# Fitting a helical minibinder to the face of a sheet

The face of a β-sheet poses an awkward chemical problem. Greasy side chains alternate with polar and charged ones, so a binder has to cover the first kind without stranding the second away from water. Our target, a DUF4878 domain-containing protein from Bacillales, offers just such a surface.

The target sequence: MRKKWIQTIRAAERGFWTIVFSARKRVGGRGVLLPKRFHSVPKIRRFLRKNMTTCLANRVIGNLDLRRIKGRLAVPVGDGIGAPPIVKTKVLSKGTRRVTIAVWFAFDPSDQFFRVYQLKKVRGRWIVVGRHPLDYPFDKPGRRRFLAGCCAPCRGRR

The starting 68-residue minibinder: MKKFKVIVFDKDGNEVKAENEQMMADSLLAVLLEEGYTTAEEIEEKVTEMMKKVFPSDLKYRVVEVEE

Predicted complex (target, then binder):
Amino acid sequence: MRKKWIQTIRAAERGFWTIVFSARKRVGGRGVLLPKRFHSVPKIRRFLRKNMTTCLANRVIGNLDLRRIKGRLAVPVGDGIGAPPIVKTKVLSKGTRRVTIAVWFAFDPSDQFFRVYQLKKVRGRWIVVGRHPLDYPFDKPGRRRFLAGCCAPCRGRR
Amino acid sequence: MKKFKVIVFDKDGNEVKAENEQMMADSLLAVLLEEGYTTAEEIEEKVTEMMKKVFPSDLKYRVVEVEE
């Protein structure tokens, strides 16, 4: 049971970096072009929604800091190192269809950090509803307009 | 729109700076708000319960309502 929650959390964390690392064609300092698989926001959202709610996926898309270069989507030029390994978990609250779980990550055992996840079971599958704090490296003030459709707070089944 | 914060105290009632405990408690507050909890008393009870599981210690947690 905990294995399914950890798998879901790991998949959600890897989703952001899968998109970022799929970009291979750099255009100077303007950005790195995304491949056909991720060339539109609906395709990116559909990919992320495999393991998270629409509301959370929209917040994650905001953190991708997408731009257009001659009609093609791109991510910023960056040096992100990806998702660190999970080194510890602790279940804090558990119900039939919901879980709150703290997860510790580390590339180096001396430099751990944690996130708190909310998961819900929807139609037999566990998905991530919340991630606290929600801090990816690309969250800039100007990109909040891109997320204008995300309700606050990002709640529940919707 | 109500806002809340979590304050961390030692067993003697002094406010303390426990960085990891503060960050965890703040994260749990955010979780509970997203789950629809609306009163400081309810939130404090749940935060305290969960903090005992993740950071067993003599620390105490208070949840207070702050200005809108």

Two binder helices meet the target's hydrophobic Leu92, Trp104, Phe114 and Val116 and its more polar Arg98, Thr100, Gln118 and His132. Every structure and outcome here comes from computer prediction, with nothing measured at the bench. Substitutions are always in the binder, and each mutant is built on the best design so far and compared with it.

## 1. Positions 21, 23 and 34

Do Glu21 to Phe, Met23 to Phe and Glu34 to Asp weaken or strengthen binding? The prediction is that they weaken it. Phe21 makes no lasting contact, Phe23 adds the target's Pro133 to its Phe114 contact, and Asp34 keeps the hydrogen bond to His132. The cost may lie elsewhere on the first helix, where Met24, Ser27 and Leu28 each lose some packing.

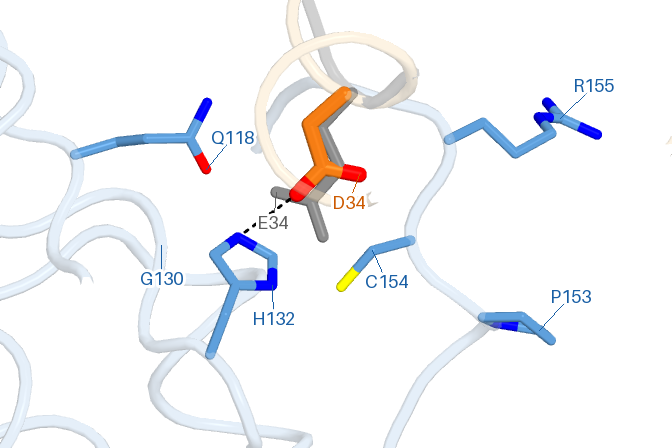
Glu34 to Asp near the target's Gln118 and His132, with the old side chain gray, the new one orange and target residues blue. In every panel, a dashed line is a polar contact in that particular model; the text counts only contacts that most of the models share.

## 2. Positions 32, 33 and 34

Would Leu32 to Ala, Leu33 to Pro and Glu34 to Asp disrupt binding? Yes, predicted binding suffers. Position 32 stays off the target, Pro33 loses a backbone hydrogen bond to the target's Arg155, and Asp34 bonds to Gln118 in place of His132. Proline can distort a helix, which might explain why the binder's Met24 leaves Ala102 and Trp104.

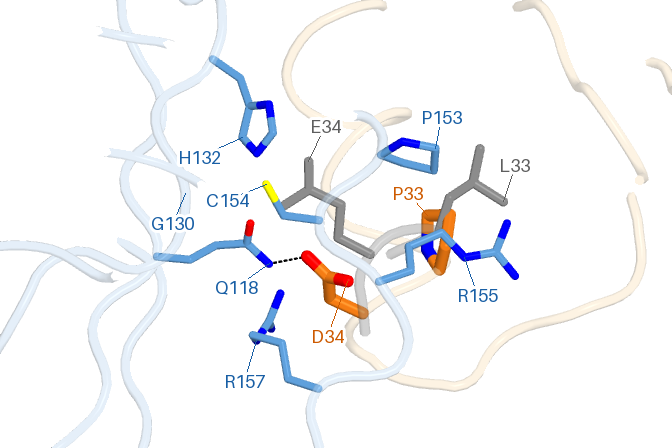
Glu34 to Asp and Leu33 to Pro beside the target's Gln118, His132 and Arg155.

## 3. Positions 34, 43 and 53

Do Glu34 to Asp, Ile43 to Leu and Lys53 to Glu improve binding? No, they are predicted to be roughly neutral, and none is kept. Asp34 loses the hydrogen bond to the target's His132, Glu53 loses one to the Leu92 backbone, and position 43 stays clear of the target. New contact between the binder's Phe55 and the target's Phe114 may compensate.

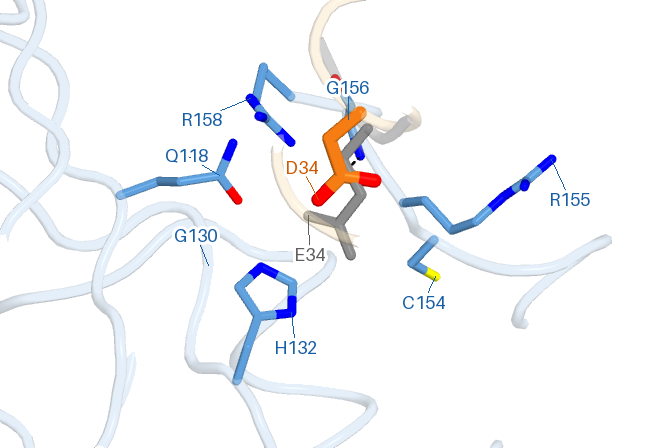
Glu34 to Asp near the target's Gln118, His132 and Arg155.

## 4. Positions 24, 35, 53 and 54

How do Met24 to Trp, Glu35 to Tyr, Lys53 to Gln and Val54 to Phe rate? Most likely very harmful: the model finds no convincing binding arrangement. Met24 and Val54 both lie against the target's Trp104, where bigger rings may not fit. Tyrosine also cannot replace Glu35's salt bridge to Arg98, so the blame is hard to divide.

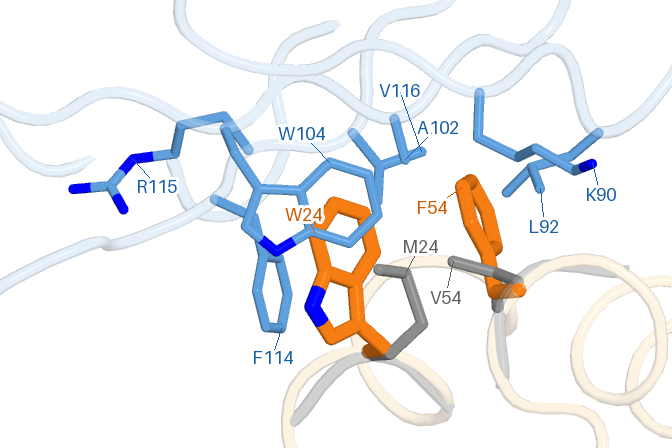
Val54 to Phe and Met24 to Trp, overlaid on the earlier pose near the target's Leu92, Trp104 and Phe114.

## 5. Positions 30, 34 and 54

Do Ala30 to Val, Glu34 to Arg and Val54 to Met strengthen or weaken binding? They are predicted to weaken it sharply, leaving the binder's placement uncertain. Ala30 and Glu34 both contact the target's His132, and Val54 covers Leu92 and Trp104. All three replacements are larger, and Arg34 adds positive charge against an already basic target.

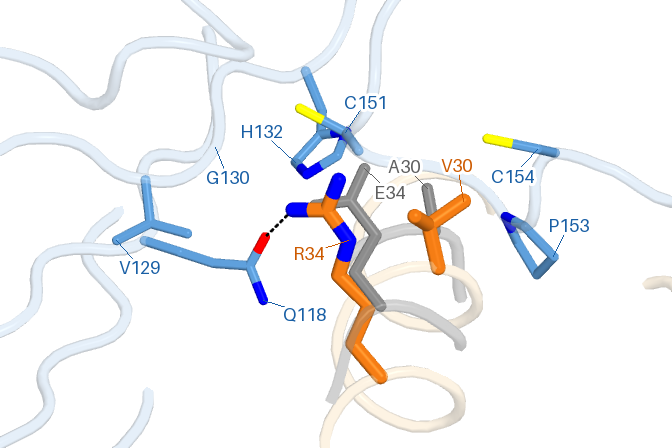
Glu34 to Arg and Ala30 to Val near the target's Gln118 and His132.

## 6. Positions 20, 23, 33 and 34

Would Asn20 to Lys, Met23 to Gln, Leu33 to Met and Glu34 to Asn disrupt binding? No, they enhance predicted binding, and all four enter the best design so far. Lys20 only grazes the target's Phe114, Gln23 keeps methionine's contact with that ring, and the binder's Phe55 joins them. Met33 lets go of Arg155, while Asn34 moves its hydrogen bond from His132 to Gln118. Amides can both donate and accept hydrogen bonds, making that a natural pairing, though no single substitution can take the credit.

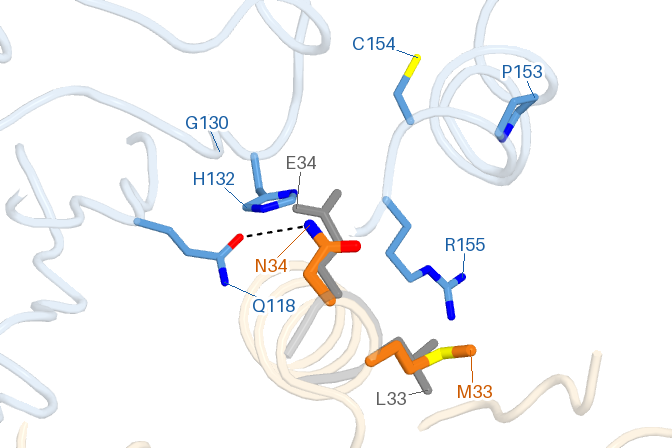
Glu34 to Asn and Leu33 to Met near the target's Gln118, His132 and Arg155.

## 7. Positions 27, 53 and 64

Do Ser27 to Thr, Lys53 to Ile and Val64 to Glu improve binding? No, the prediction is about level, so they are set aside. Thr27, a methyl group larger, reaches the target's Phe114 as well as Val116 and His132. Ile53 still touches Leu92, but the hydrogen bond now runs from its own backbone to Lys90. Glu64 is off the interface, and gains and losses elsewhere seem to cancel.

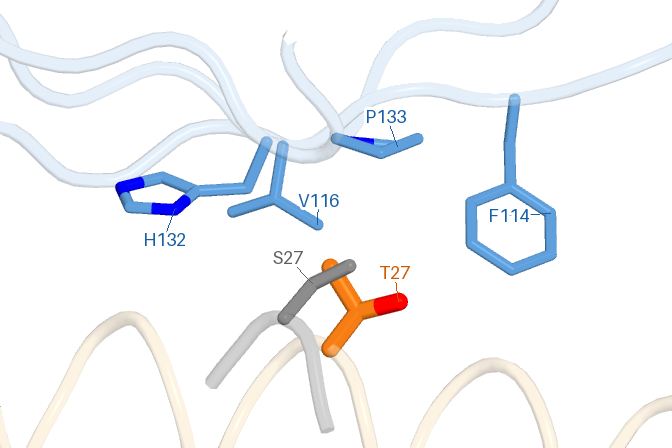
Ser27 to Thr among the target's Phe114, Val116 and His132.

## 8. Positions 23, 24 and 31

What is the verdict on Gln23 to Met, Met24 to Thr and Val31 to Gln? Probably very harmful, with no dependable complex predicted. Met23 merely restores the starting residue, so suspicion falls on the others. Threonine may be too short to span the target's Trp104, Phe114 and Val116 as Met24 does, and glutamine may be too long for Val31's niche among Thr100, Gln118 and His132.

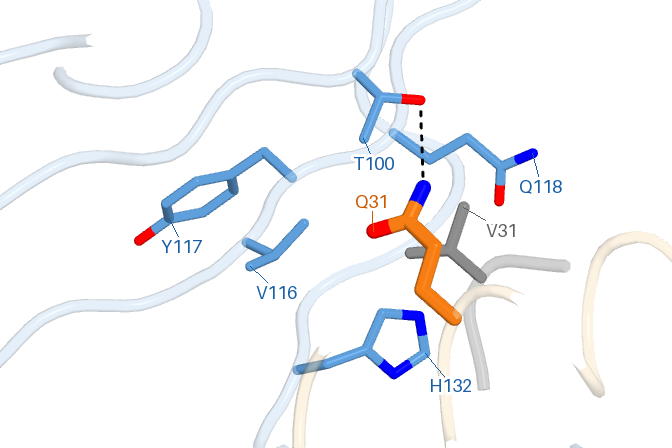
Val31 to Gln beside the target's Thr100, Gln118 and His132.

## 9. Positions 30, 35 and 53

Do Ala30 to Val, Glu35 to Asp and Lys53 to Arg weaken or strengthen binding? They weaken it in the model. Val30 stays against the target's His132, and Asp35 forms a salt bridge with Arg98, which Glu35 by now only brushes. Arg53, however, loses the hydrogen bond to the Leu92 backbone. Gaining a salt bridge does not guarantee a better design.

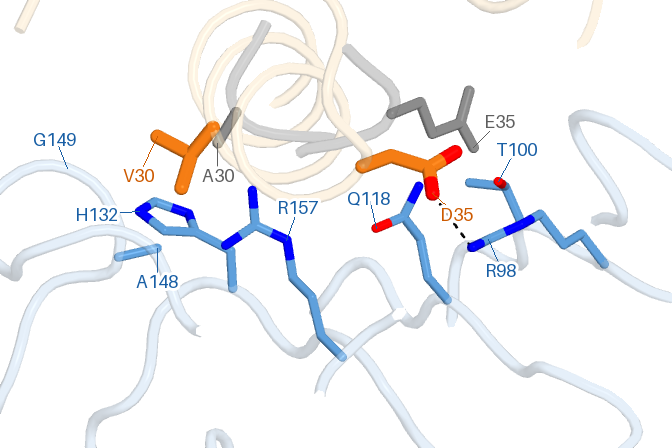
Glu35 to Asp and Ala30 to Val near the target's Arg98, Gln118 and His132.

## 10. Positions 1, 23 and 34

Would Met1 to Glu, Gln23 to Tyr and Asn34 to Gln disrupt binding? Yes, and the predicted loss is large. Glu1 gains a salt bridge to the target's Arg155, Tyr23 touches Phe114 and Pro133, and the longer Gln34 trades Gln118 for His132 and Arg158. The binder's Ser27 leaves His132 and its Phe55 leaves Trp104, but the contacts hardly explain so steep a drop.

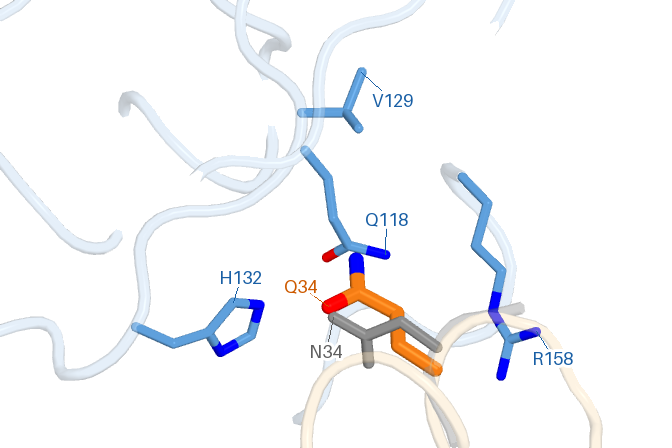
Asn34 to Gln near the target's Gln118, His132 and Arg158.

## 11. Positions 28, 50 and 54

Do Leu28 to Phe, Met50 to Arg and Val54 to Ile improve binding? No, predicted binding is far worse, and the binder has no clear seat. Leu28 contacts the target's Val116, Met50 its Leu92, and Val54 both Leu92 and Trp104. Adding bulk and a charge to this hydrophobic cluster plausibly spoils the fit.

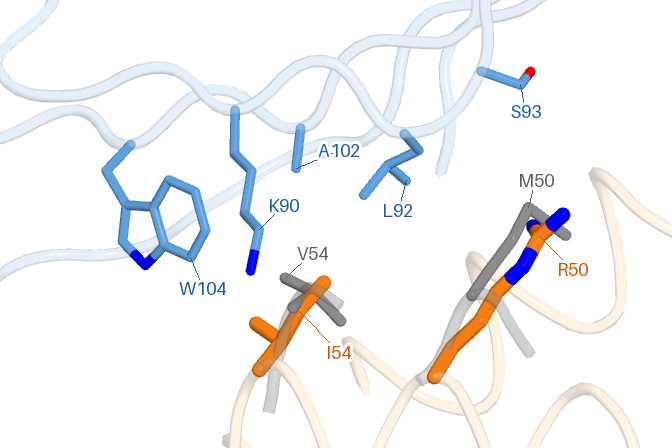
Val54 to Ile and Met50 to Arg near the target's Leu92 and Trp104.

## 12. Positions 20, 23, 34 and 58

How should we rate Lys20 to Asn, Gln23 to Phe, Asn34 to Asp and Asp58 to Gly? Very harmful, most likely, with no trustworthy placement. The amides facing the target's Phe114 and Gln118 are gone, and glycine may loosen a binder loop away from the interface. Mutant 1 still docks with Phe23 and Asp34, so that pair alone seems an incomplete explanation.

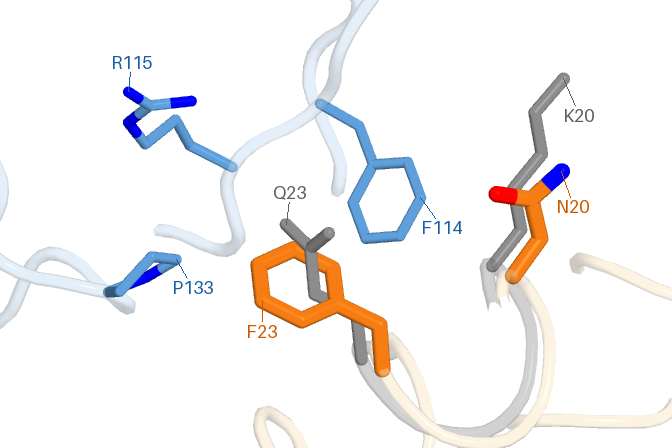
Gln23 to Phe and Lys20 to Asn near the target's Phe114 and Pro133.

## 13. Positions 20, 27, 53 and 55

Do Lys20 to Ala, Ser27 to Asp, Lys53 to Arg and Phe55 to Trp strengthen or weaken binding? The model has them weakening it greatly, and cannot settle on a complex. Ser27 nestles against the target's Val116 and His132, where a carboxylate could be costly to bury. Tryptophan may also crowd Trp104 and Phe114, which the binder's Phe55 touches.

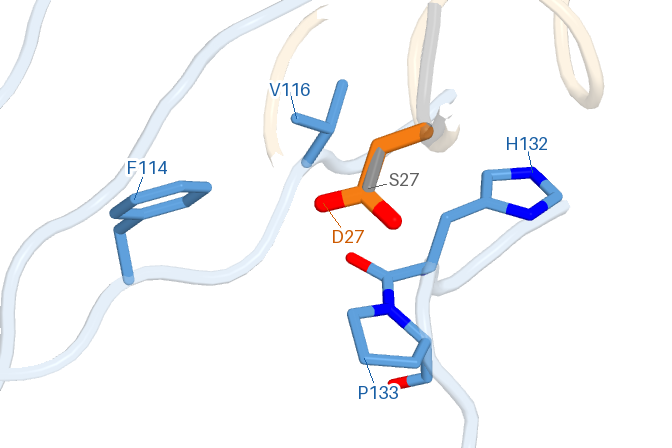
Ser27 to Asp, overlaid on the earlier pose beside the target's Val116 and His132.

## 14. Positions 23, 24 and 33

Would Gln23 to Val, Met24 to Lys and Met33 to Tyr disrupt binding? Yes, severely, according to the prediction. The binder shifts, with Val23 moving from the target's Phe114 to Pro133 and Tyr33 reaching Ala152 and Arg155. Lys24 keeps Phe114 but loses Trp104 and Val116. Lysine is long and flexible like methionine, but its charged tip probably suits this greasy patch poorly.

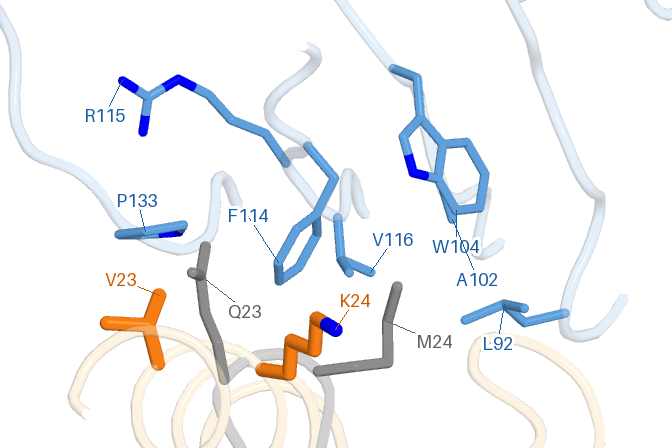
Met24 to Lys and Gln23 to Val near the target's Trp104, Phe114, Val116 and Pro133.

## 15. Positions 18, 38 and 46

Do Ala18 to Ser, Thr38 to Asp and Lys46 to Arg improve binding? Yes, in the prediction, and all three join the best design so far. None holds a steady contact with the target, so the effect appears indirect. The binder's Gln23 and Ser27 gain hydrogen bonds to the backbones of the target's Phe114 and His132, respectively, and Gln23 also meets Pro133. Meanwhile, Val54 leaves Leu92, and Phe55 leaves Trp104 and Phe114. A subtle reseating is plausible, but the contacts do not reveal its cause.

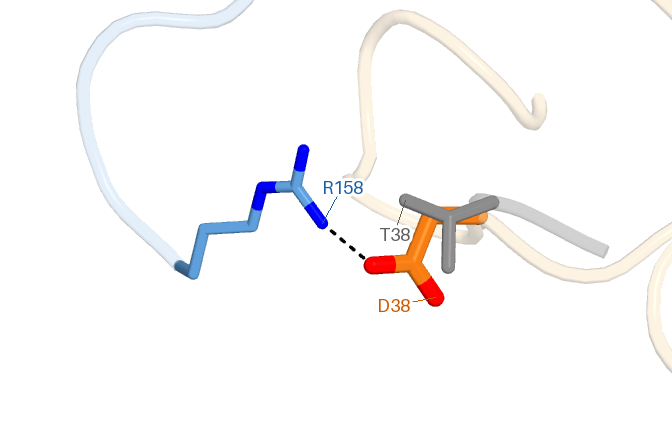
Thr38 to Asp, shown with the target's Arg158.

## 16. Positions 3, 34, 50 and 53

How do Lys3 to Arg, Asn34 to Asp, Met50 to Leu and Lys53 to Glu fare? They are most likely harmful to predicted binding. Arg3 is off the interface, Asp34 loses the hydrogen bond to the target's Gln118, and Leu50 keeps Leu92 but not Ser93. Glu53 abandons Leu92 for Lys90. Renewed packing by the binder's Val54 and Phe55 apparently cannot make up the difference.

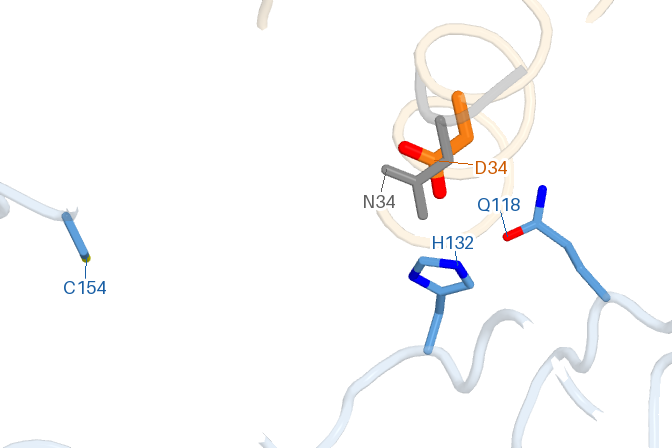
Asn34 to Asp near the target's Gln118 and His132.

## 17. Positions 23, 28, 31 and 50

Do Gln23 to Trp, Leu28 to Trp, Val31 to Tyr and Met50 to Asp weaken or strengthen binding? They are expected to weaken it drastically, and no credible complex emerges. Large rings replace the side chains fitted against the target's Phe114, Leu92 and Thr100, while Asp50 brings a charge to Leu92. Crowding and buried charge are both plausible causes.

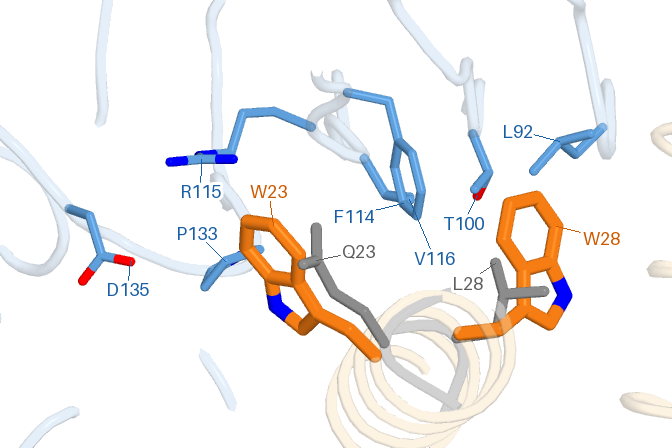
Gln23 to Trp and Leu28 to Trp, overlaid on the earlier pose near the target's Leu92, Phe114 and Pro133.

## 18. Positions 26, 27 and 53

Would Asp26 to Asn, Ser27 to Thr and Lys53 to Ile disrupt binding? Yes, computed binding declines. Asn26 makes no lasting contact, while Thr27 and Ile53 lose hydrogen bonds to the backbones of the target's His132 and Leu92. The binder shifts, and its Gln23 releases Phe114 and Pro133. Thr27 and Ile53 are tolerated in mutant 7, perhaps because Gln23 and Ser27 have no backbone bonds to lose at that stage.

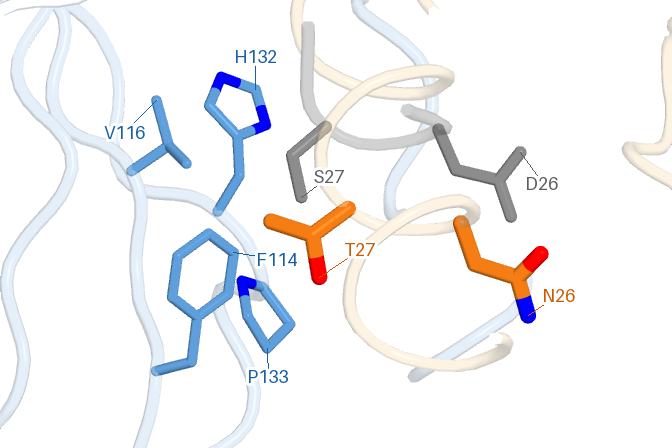
Ser27 to Thr and Asp26 to Asn near the target's Phe114, Val116 and His132.

## 19. Positions 24, 35 and 53

Do Met24 to Lys, Glu35 to Ile and Lys53 to Arg improve binding? No, they make predicted binding much worse, with no reliable docking. Glu35 only skims the target, so the likelier problems are a charge where Met24 meets the target's Trp104 and Phe114, and losing Lys53's bond to Leu92. Mutants 14 and 9, respectively, point the same way.

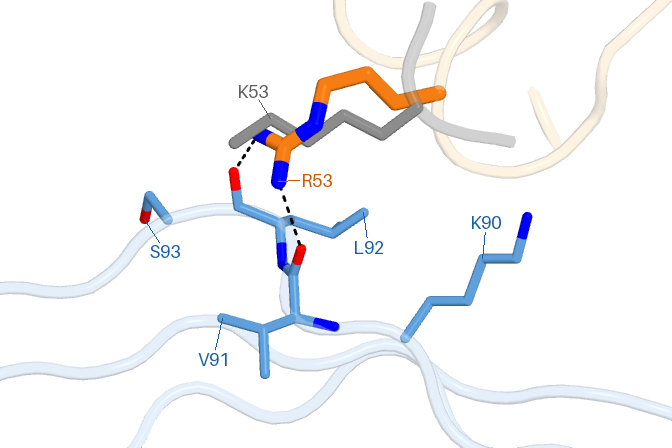
Lys53 to Arg beside the target's Lys90, Leu92 and Ser93.

## What this target wants

The best design overall is mutant 15, which inherits the substitutions of mutant 6. It has a confidently modelled interface and far better predicted binding than the start.

Its sequence: MKKFKVIVFDKDGNEVKSEKEQQMADSLLAVLMNEGYDTAEEIEERVTEMMKKVFPSDLKYRVVEVEE

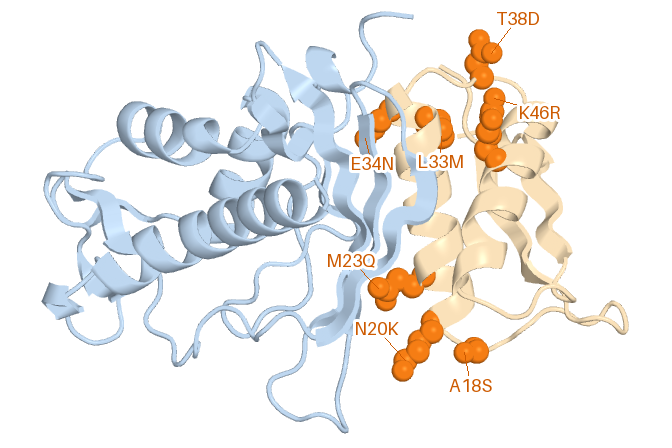
The final complex, with the target pale blue, the binder pale orange and side chains that differ from the start as orange spheres.

Because substitutions always come in groups, lessons about single positions are inferences. The predictions favor a hydrophobic center of moderate size: binder Met24 against the target's Trp104 and Phe114, Leu28 and Met50 against Leu92, Val54 against Trp104, and Val31 against Thr100 and Gln118. Every mutant that brings an aromatic ring or a charge to these positions fares far worse.

Beside the target's His132, they favor small side chains, Ala30 and Ser27. Around the rim, they favor hydrogen bonders of the right reach: Gln23, Ser27 and Lys53 to the backbones of the target's Phe114, His132 and Leu92, respectively, and Asn34 to Gln118. They discourage aromatics at binder position 23, arginine at 53, and trading these hydrogen bonds for extra packing or salt bridges.